# Tuning a nanobody against a ribonuclease P protein

The target, the ribonuclease P protein component from a Bacillota bacterium: MKVGRLTKNREFRQVYKQGQAYVGRYVVLYVLPRQSSKVTRTGFTVGKKVGGAVQRNRVRRRLKEAYGLLKPRIRAGYDLVFVARPRALTVRFQVLREEVRFLCTRAKLLIIKEGPISG

The starting binder, a 125-residue nanobody: QVQLVESGGGLVQTGGSLRLSCAASGRNDFVALLGWFRQAPGKEREFVSSILWFVDITFYANSVKGRFTISRDNAKNTVYLQMNSLKAEDTAVYYCAASSGLTPNGPNWDSMKYWGQGTQVTVSS

Folding the sequences together gives this model.
Amino acid sequence: MKVGRLTKNREFRQVYKQGQAYVGRYVVLYVLPRQSSKVTRTGFTVGKKVGGAVQRNRVRRRLKEAYGLLKPRIRAGYDLVFVARPRALTVRFQVLREEVRFLCTRAKLLIIKEGPISG
Amino acid sequence: QVQLVESGGGLVQTGGSLRLSCAASGRNDFVALLGWFRQAPGKEREFVSSILWFVDITFYANSVKGRFTISRDNAKNTVYLQMNSLKAEDTAVYYCAASSGLTPNGPNWDSMKYWGQGTQVTVSS
């Protein structure tokens, strides 16, 4: 599974305009299905209310890292945007990671293991 | 439930200005989107403007772009619509609407679940 990056303002705005929002305490996840796409693309938004440039870059890197741990299990065919809420600045990484996983689970983005082995 | 109350409507002359307010109350910690719609007599309700709660992203109908500005006050759970350079065709009942999520494959305002009672805006002459 390959994961691309959203880089253009138009791409982010389309996800915000048409995507489904999943709201967490530290992160909001926007999900826009792209049924014809063979890849999932991601973007990370950290607004000025989170802090100064250094602080925003740190939060962005932590979000990218948290998502990166899940990326191998993420279904193809989506545009995703993760938006940091101000409280993301001070949250412990493990808590942030668990919330990213929780939001991806709620959005049904994780690859489900085919066929249970047990009966 | 989310409850929305509009205020600030009234009678104004063409070229004038009005500011509408929409106060959100109740279980609004999951509101992701607020917007304004309007309905003139005998016409379908139409989108005016929306704002995403968690990002500084706004949307406007082409007919109001450059004249109307949507904004919010996080401390008051309130969304505003500043309407400048008003025209006769802006006469309508203006509704505030909210949603906890956005629908796929369409404009995000198509998924509005909570609606206010409306406030009348009348632009004369």

The site spans a target helix bearing Arg13, Tyr16 and Lys17, strands bearing Ala21, Val23, Val28, Tyr30 and Val83, and a loop bearing Arg85. Numbering is sequential along each chain, not an antibody scheme.

Every structure and binding effect here is a computer's prediction, not a measurement. Each variant is built from and compared with the working design, the best so far. Swapped residues always belong to the binder, and their contact partners to the target.

## Across the three CDR loops

Q: Phe54 in CDR2 rests against target Val23, Val28 and Arg85. Should I expect p.Phe54Leu to boost binding?

A: No, expect a decline. No reliable pose emerges, perhaps because leucine covers less of this patch than a flat ring does.

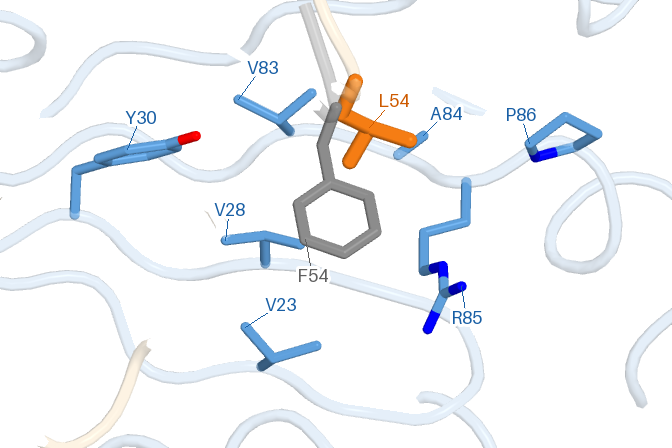
The p.Phe54Leu swap near Val23, Val28 and Arg85, with the old side chain gray, the new one orange and target residues blue. Each close-up shows one of several predicted models, with close polar atoms joined by dashes; only those that persist from model to model count as bonds in the text.

Q: Ala32 in CDR1 grazes target Ala21 and Val23, while Trp109 in CDR3 has no stable partner. Would p.Ala32Ile with p.Trp109Gln bind less well?

A: No, about as well, by prediction, and neither is kept. Ile32 meets Val23 and Tyr30, while Gln109 stays unengaged. Target Tyr16 trades binder Val55 for Phe59, so gains and losses may cancel.

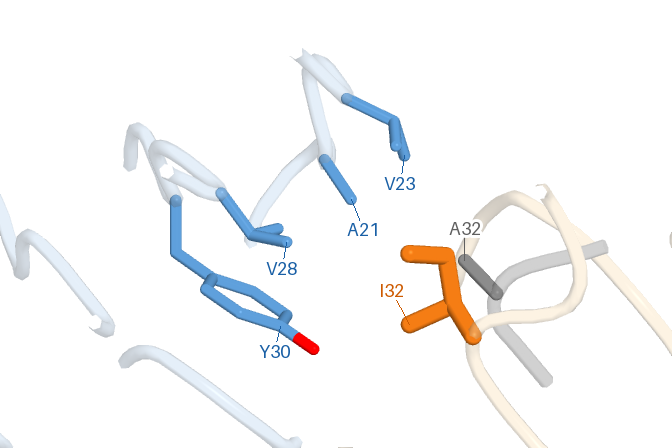
The p.Ala32Ile swap near target Ala21, Val23 and Tyr30.

Q: In CDR3, Leu102 leans on target Tyr30, and Thr103 skims Gln18, Gly19 and Gln20. Would binding be better or worse after p.Leu102Phe with p.Thr103Glu?

A: Worse, the prediction suggests, with no dependable pose. Extra bulk or the new charge could be responsible.

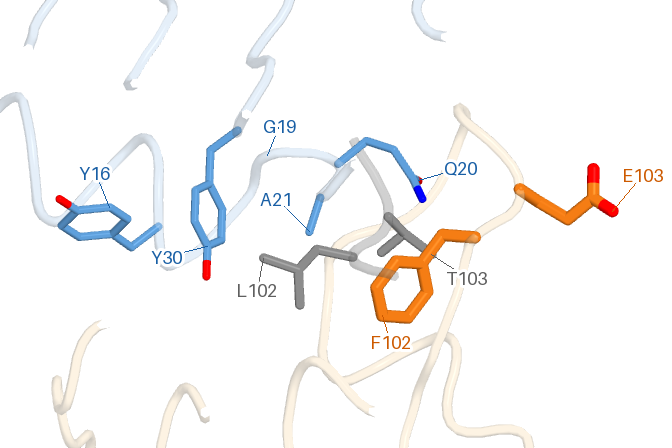
The p.Leu102Phe and p.Thr103Glu swaps, laid onto the earlier pose, near target Gln20 and Tyr30.

Q: Val55 in CDR2 sits against target Tyr16 and Val83, and Pro104 in CDR3 brushes Gln18 and Gln20. Should p.Val55Asp with p.Pro104Leu boost binding?

A: No, expect a steep decline and an uncertain pose. Burying a charge against hydrophobic residues is usually costly, though losing proline's stiffness may also contribute.

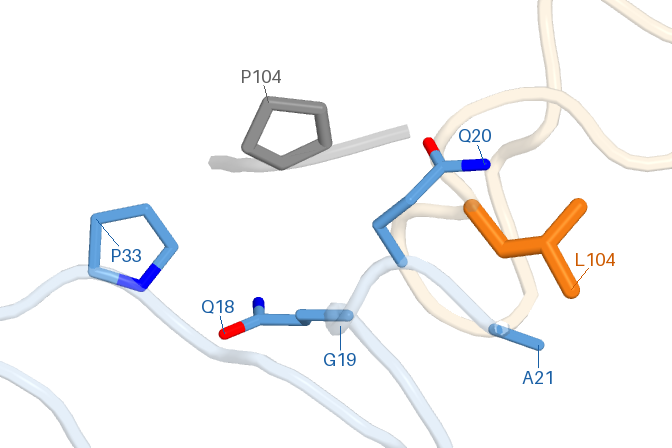
The p.Pro104Leu swap, laid onto the earlier pose, near target Gln18 and Gln20.

Q: Asn108 in CDR3 hydrogen-bonds to the backbone of target Tyr16 and Lys17. Would p.Asn108Tyr bind less well?

A: No, it is predicted to bind about as well, and is set aside. Tyr108 finds no lasting contact, so those bonds seem dispensable.

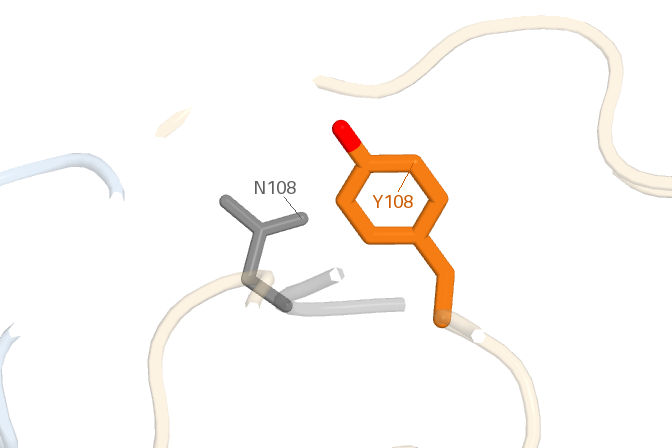
The p.Asn108Tyr swap, with the old binder laid onto the new pose and no target residue close enough to draw.

## The side chains of CDR2

Q: Val55 contacts target Tyr16 and Val83, and Phe59 lies along Lys17. Would binding be better or worse after p.Val55Ile with p.Phe59Glu?

A: Worse, as modelled, and the pose is unresolved. Glutamate might seem to suit a lysine, but the paired swaps hide its individual effect.

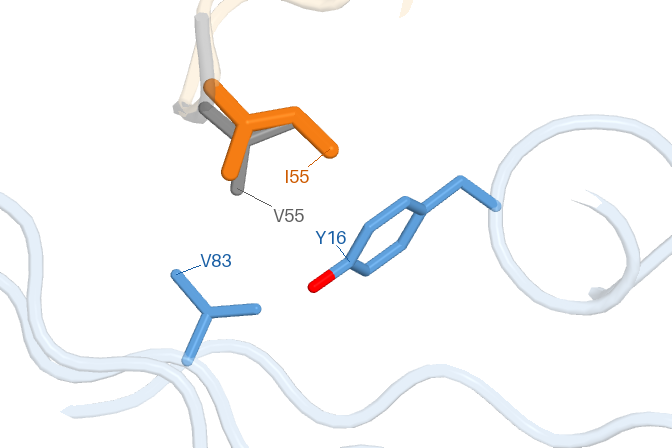
The p.Val55Ile swap near target Tyr16 and Val83.

Q: Should I expect p.Phe59Leu alone, replacing the ring against target Lys17, to boost binding?

A: No, expect a decline, without a trustworthy pose. Lysine's long carbon chain may favor an aromatic face, which both leucine and glutamate lack.

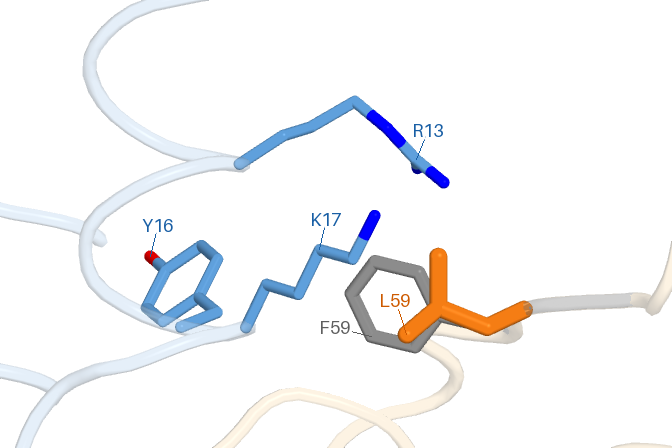
The p.Phe59Leu swap, laid onto the earlier pose, near target Tyr16 and Lys17.

Q: Would p.Phe54Tyr, adding a hydroxyl to the ring on target Val23, Val28 and Arg85, bind less well?

A: Yes, less well in the prediction, which settles on no clear pose. The patch may offer a hydroxyl neither room nor a partner.

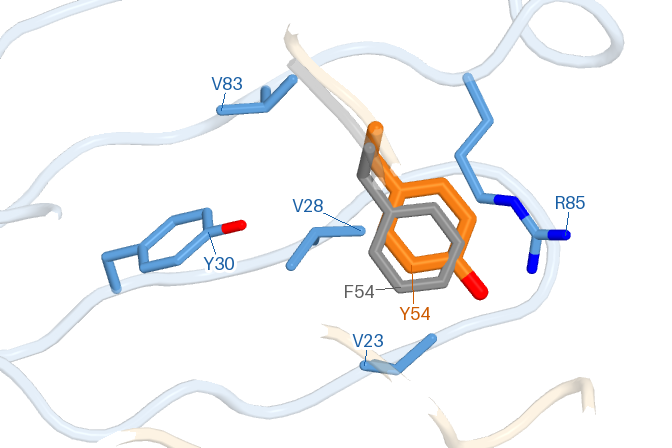
The p.Phe54Tyr swap near target Val23, Val28 and Arg85.

Q: Would binding be better or worse if p.Phe54Tyr, on that same patch, joins p.Leu102Ile, replacing the leucine on target Tyr30?

A: Worse, by computation, again with a doubtful pose. Tyr54 alone already brings a decline, so this says little about Ile102.

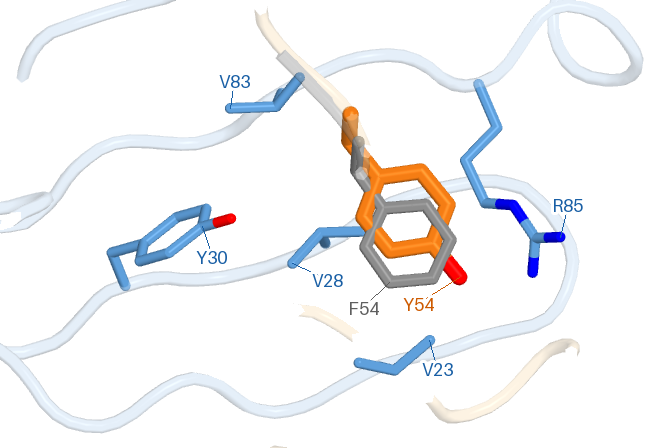
The p.Phe54Tyr swap in the paired variant, near target Val28, Tyr30 and Arg85.

Q: Leu52 in CDR2 presses on target Tyr16. Should I expect p.Leu52Asp to boost binding?

A: Yes, a boost is predicted, and this becomes the working design. Asp52 contacts and hydrogen-bonds to Tyr30, whose hydroxyl suits a carboxylate. Binder Ile57 also reaches Lys17, and backbone hydrogen bonds link binder Asp56 with Arg13 and binder Leu102 with Gln20. The polar anchor may seat both loops better.

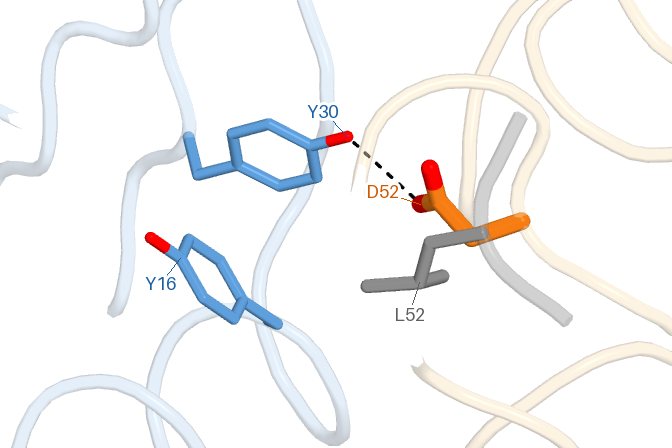
The p.Leu52Asp swap near target Tyr16 and Tyr30.

## The loops over the target's strands

Q: Leu102 now touches target Ala21 and Tyr30 besides bonding to Gln20, while Gly106 in CDR3 grazes Lys17. Would p.Leu102Gly with p.Gly106Arg bind less well?

A: No, it is predicted to bind better, and both swaps carry forward. Gly102 keeps the Gln20 bond and adds a backbone-to-backbone bond with Ala21. Binder Asn105 meets Gln18, while binder Arg106 has no consistent partner. Glycine may let the loop approach the strand, though neither swap is isolated.

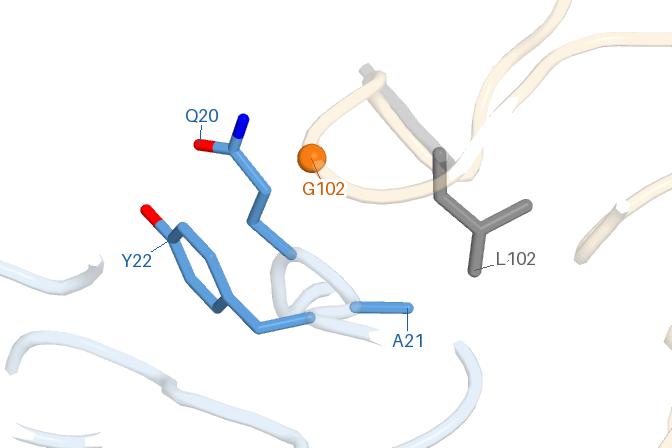
The p.Leu102Gly swap, with the old binder laid onto the new pose, near target Gln20 and Ala21.

Q: Gly101 in CDR3 skims Ala21, Val23 and the target's Arg106, while the binder's own Arg106 is unengaged. Would binding be better or worse after p.Gly101Ser with p.Arg106Ile?

A: Neither, it should be similar, so both are dropped. Ser101 hydrogen-bonds to the Val23 backbone and target Arg106, and Ile106 takes over Gln18 from binder Asn105. Binder Pro104 meets Gln20, and Asn105 pairs backbones with Gly19. The contacts don't explain the lack of gain.

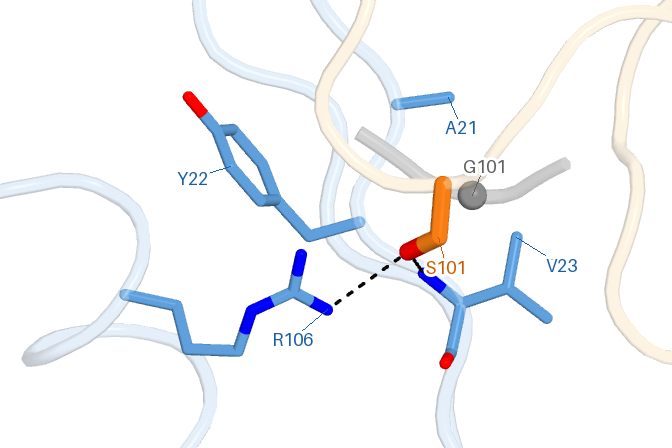
The p.Gly101Ser swap near target Ala21, Val23 and Arg106.

Q: Phe54 still covers target Val23, Val28 and Arg85. Should p.Phe54Val boost binding?

A: No, expect a sharp decline. Val54 reaches Val28 and Val83, and the pose moves. Binder Ala32 replaces binder Phe30 on Val23, and the Gly102–Ala21 bond and Asn105–Gln18 contact vanish. Phenylalanine's shape seems to position the whole binder.

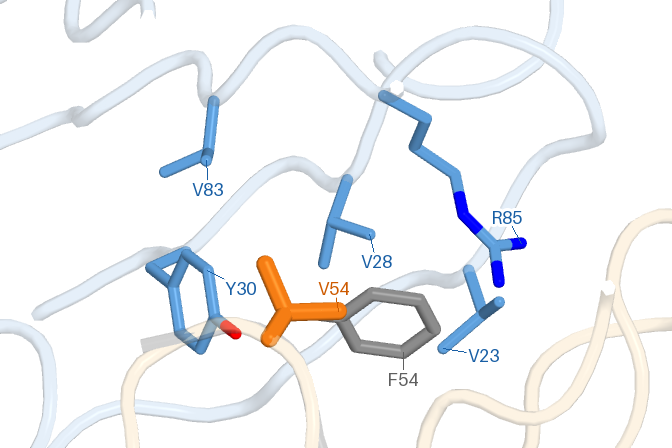
The p.Phe54Val swap near target Val23, Val28, Val83 and Arg85.

Q: In CDR3, Ser100 has no regular partner and Pro104 just reaches target Gln20. Would p.Ser100Thr with p.Pro104Arg bind less well?

A: No, better binding is predicted, and both join the working design. Thr100 brushes Val23, and Arg104 lies against Tyr30. Arginine often stacks well on aromatic rings, but either swap could supply the gain.

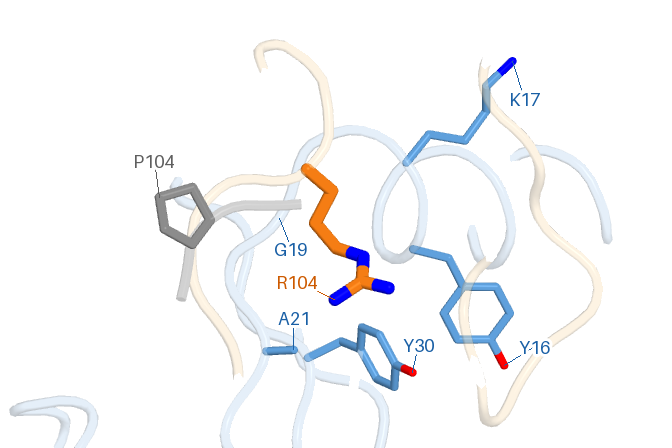
The p.Pro104Arg swap, with the old binder laid onto the new pose, near target Tyr16 and Tyr30.

## Around the target's helix and the adjoining turn

Q: Val55 now nestles among target Tyr16, Tyr30 and Val83. Would binding be better or worse after p.Val55Thr?

A: Much worse, as modelled. Thr55 keeps both tyrosines but loses Val83, and binder Asp56 loses its Arg13 bond. Threonine has nearly valine's shape, so its polarity is the likely problem.

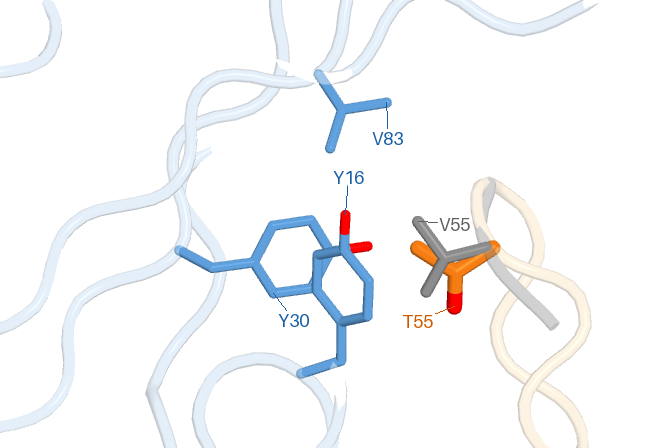
The p.Val55Thr swap near target Tyr16, Tyr30 and Val83.

Q: Thr103 lightly touches target Gly19 and Gln20. Should p.Thr103Gly, together with p.Val55Thr in that three-residue pocket, boost binding?

A: No, expect another large decline. Gly103 touches the same residues just as lightly, and the Val83 and Arg13 losses recur. Thr55 alone is enough to account for this.

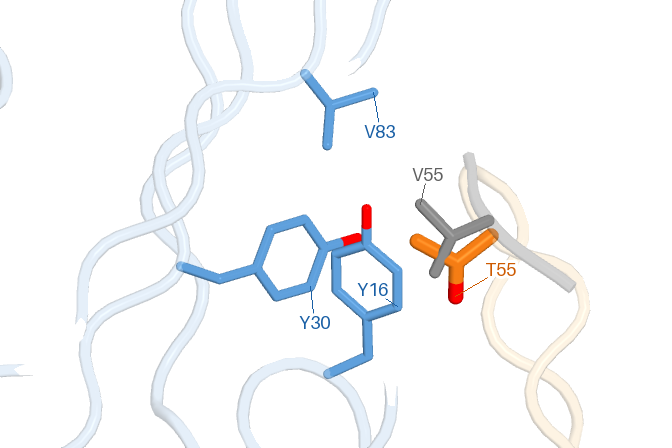
The p.Val55Thr swap in the paired variant, near target Tyr16, Tyr30 and Val83.

Q: Ile57 in CDR2 spans target Arg13, Tyr16 and Lys17. Would p.Ile57Thr bind less well?

A: Yes, weaker binding is predicted. Thr57 keeps Tyr16 and Lys17, but both it and binder Asp56 let go of Arg13. New backbone hydrogen bonds, from binder Thr58 to Lys17 and binder Arg104 to Tyr16, apparently cannot replace isoleucine's hydrophobic reach.

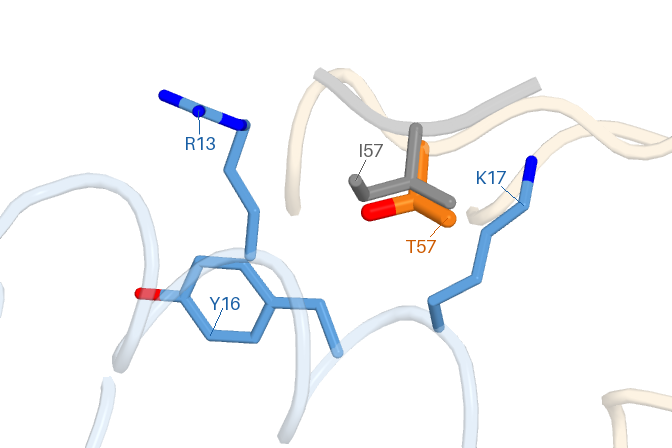
The p.Ile57Thr swap near target Arg13, Tyr16 and Lys17.

Q: Thr103 skims target Gly19 and Gln20, and Pro107 in CDR3 holds no contact. Would binding be better or worse after p.Thr103Gly with p.Pro107Leu?

A: Neither, it should be similar, and the working design stands. Gly103 grazes only Gln20 and Leu107 remains free, suggesting that both positions are peripheral.

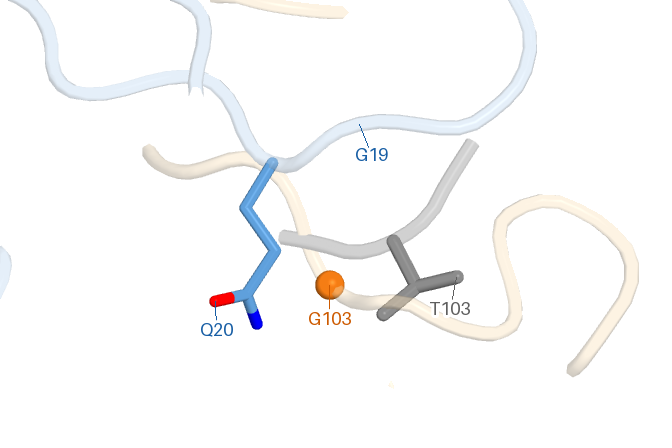
The p.Thr103Gly swap near target Gly19 and Gln20.

## What this target wants

The best design carries p.Leu52Asp, p.Ser100Thr, p.Leu102Gly, p.Pro104Arg and p.Gly106Arg. It has a confidently modelled interface and is predicted to bind far better than the start.

Its sequence: QVQLVESGGGLVQTGGSLRLSCAASGRNDFVALLGWFRQAPGKEREFVSSIDWFVDITFYANSVKGRFTISRDNAKNTVYLQMNSLKAEDTAVYYCAASTGGTRNRPNWDSMKYWGQGTQVTVSS

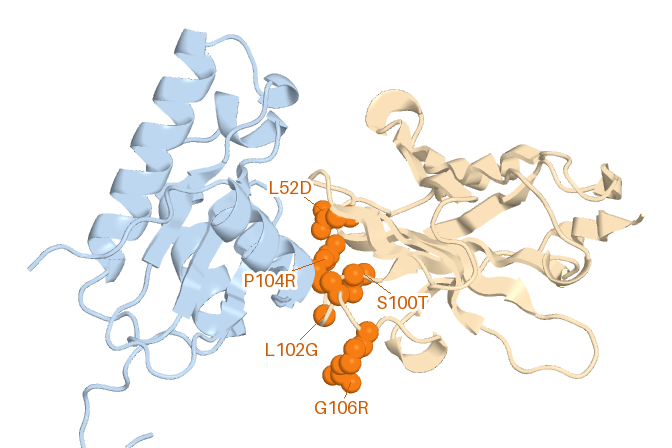
The final complex, with the target pale blue, the binder pale orange and side chains that differ from the start as orange spheres.

The predictions favor a hydrophobic CDR2: phenylalanine at 54 over target Val23, Val28 and Arg85, valine at 55 among Tyr16, Tyr30 and Val83, isoleucine at 57 along the helix, and phenylalanine at 59 against Lys17. Target Tyr30 also welcomes a hydrogen-bonding aspartate at binder position 52. In CDR3, glycine at 102 and arginine at 104 are favored, though each arrives with a second swap.

In CDR1, Asp29 forms a backbone hydrogen bond with target Arg85 and a salt bridge with Arg87, while Phe30 covers Val23, Gly24 and Arg25. Neither is tested by a swap, nor is framework Arg72, which sits near the like charge of target Lys49.

The predictions argue against shrinking or hydroxylating binder Phe54, putting polar side chains at 55 or 57, and giving up the ring at 59.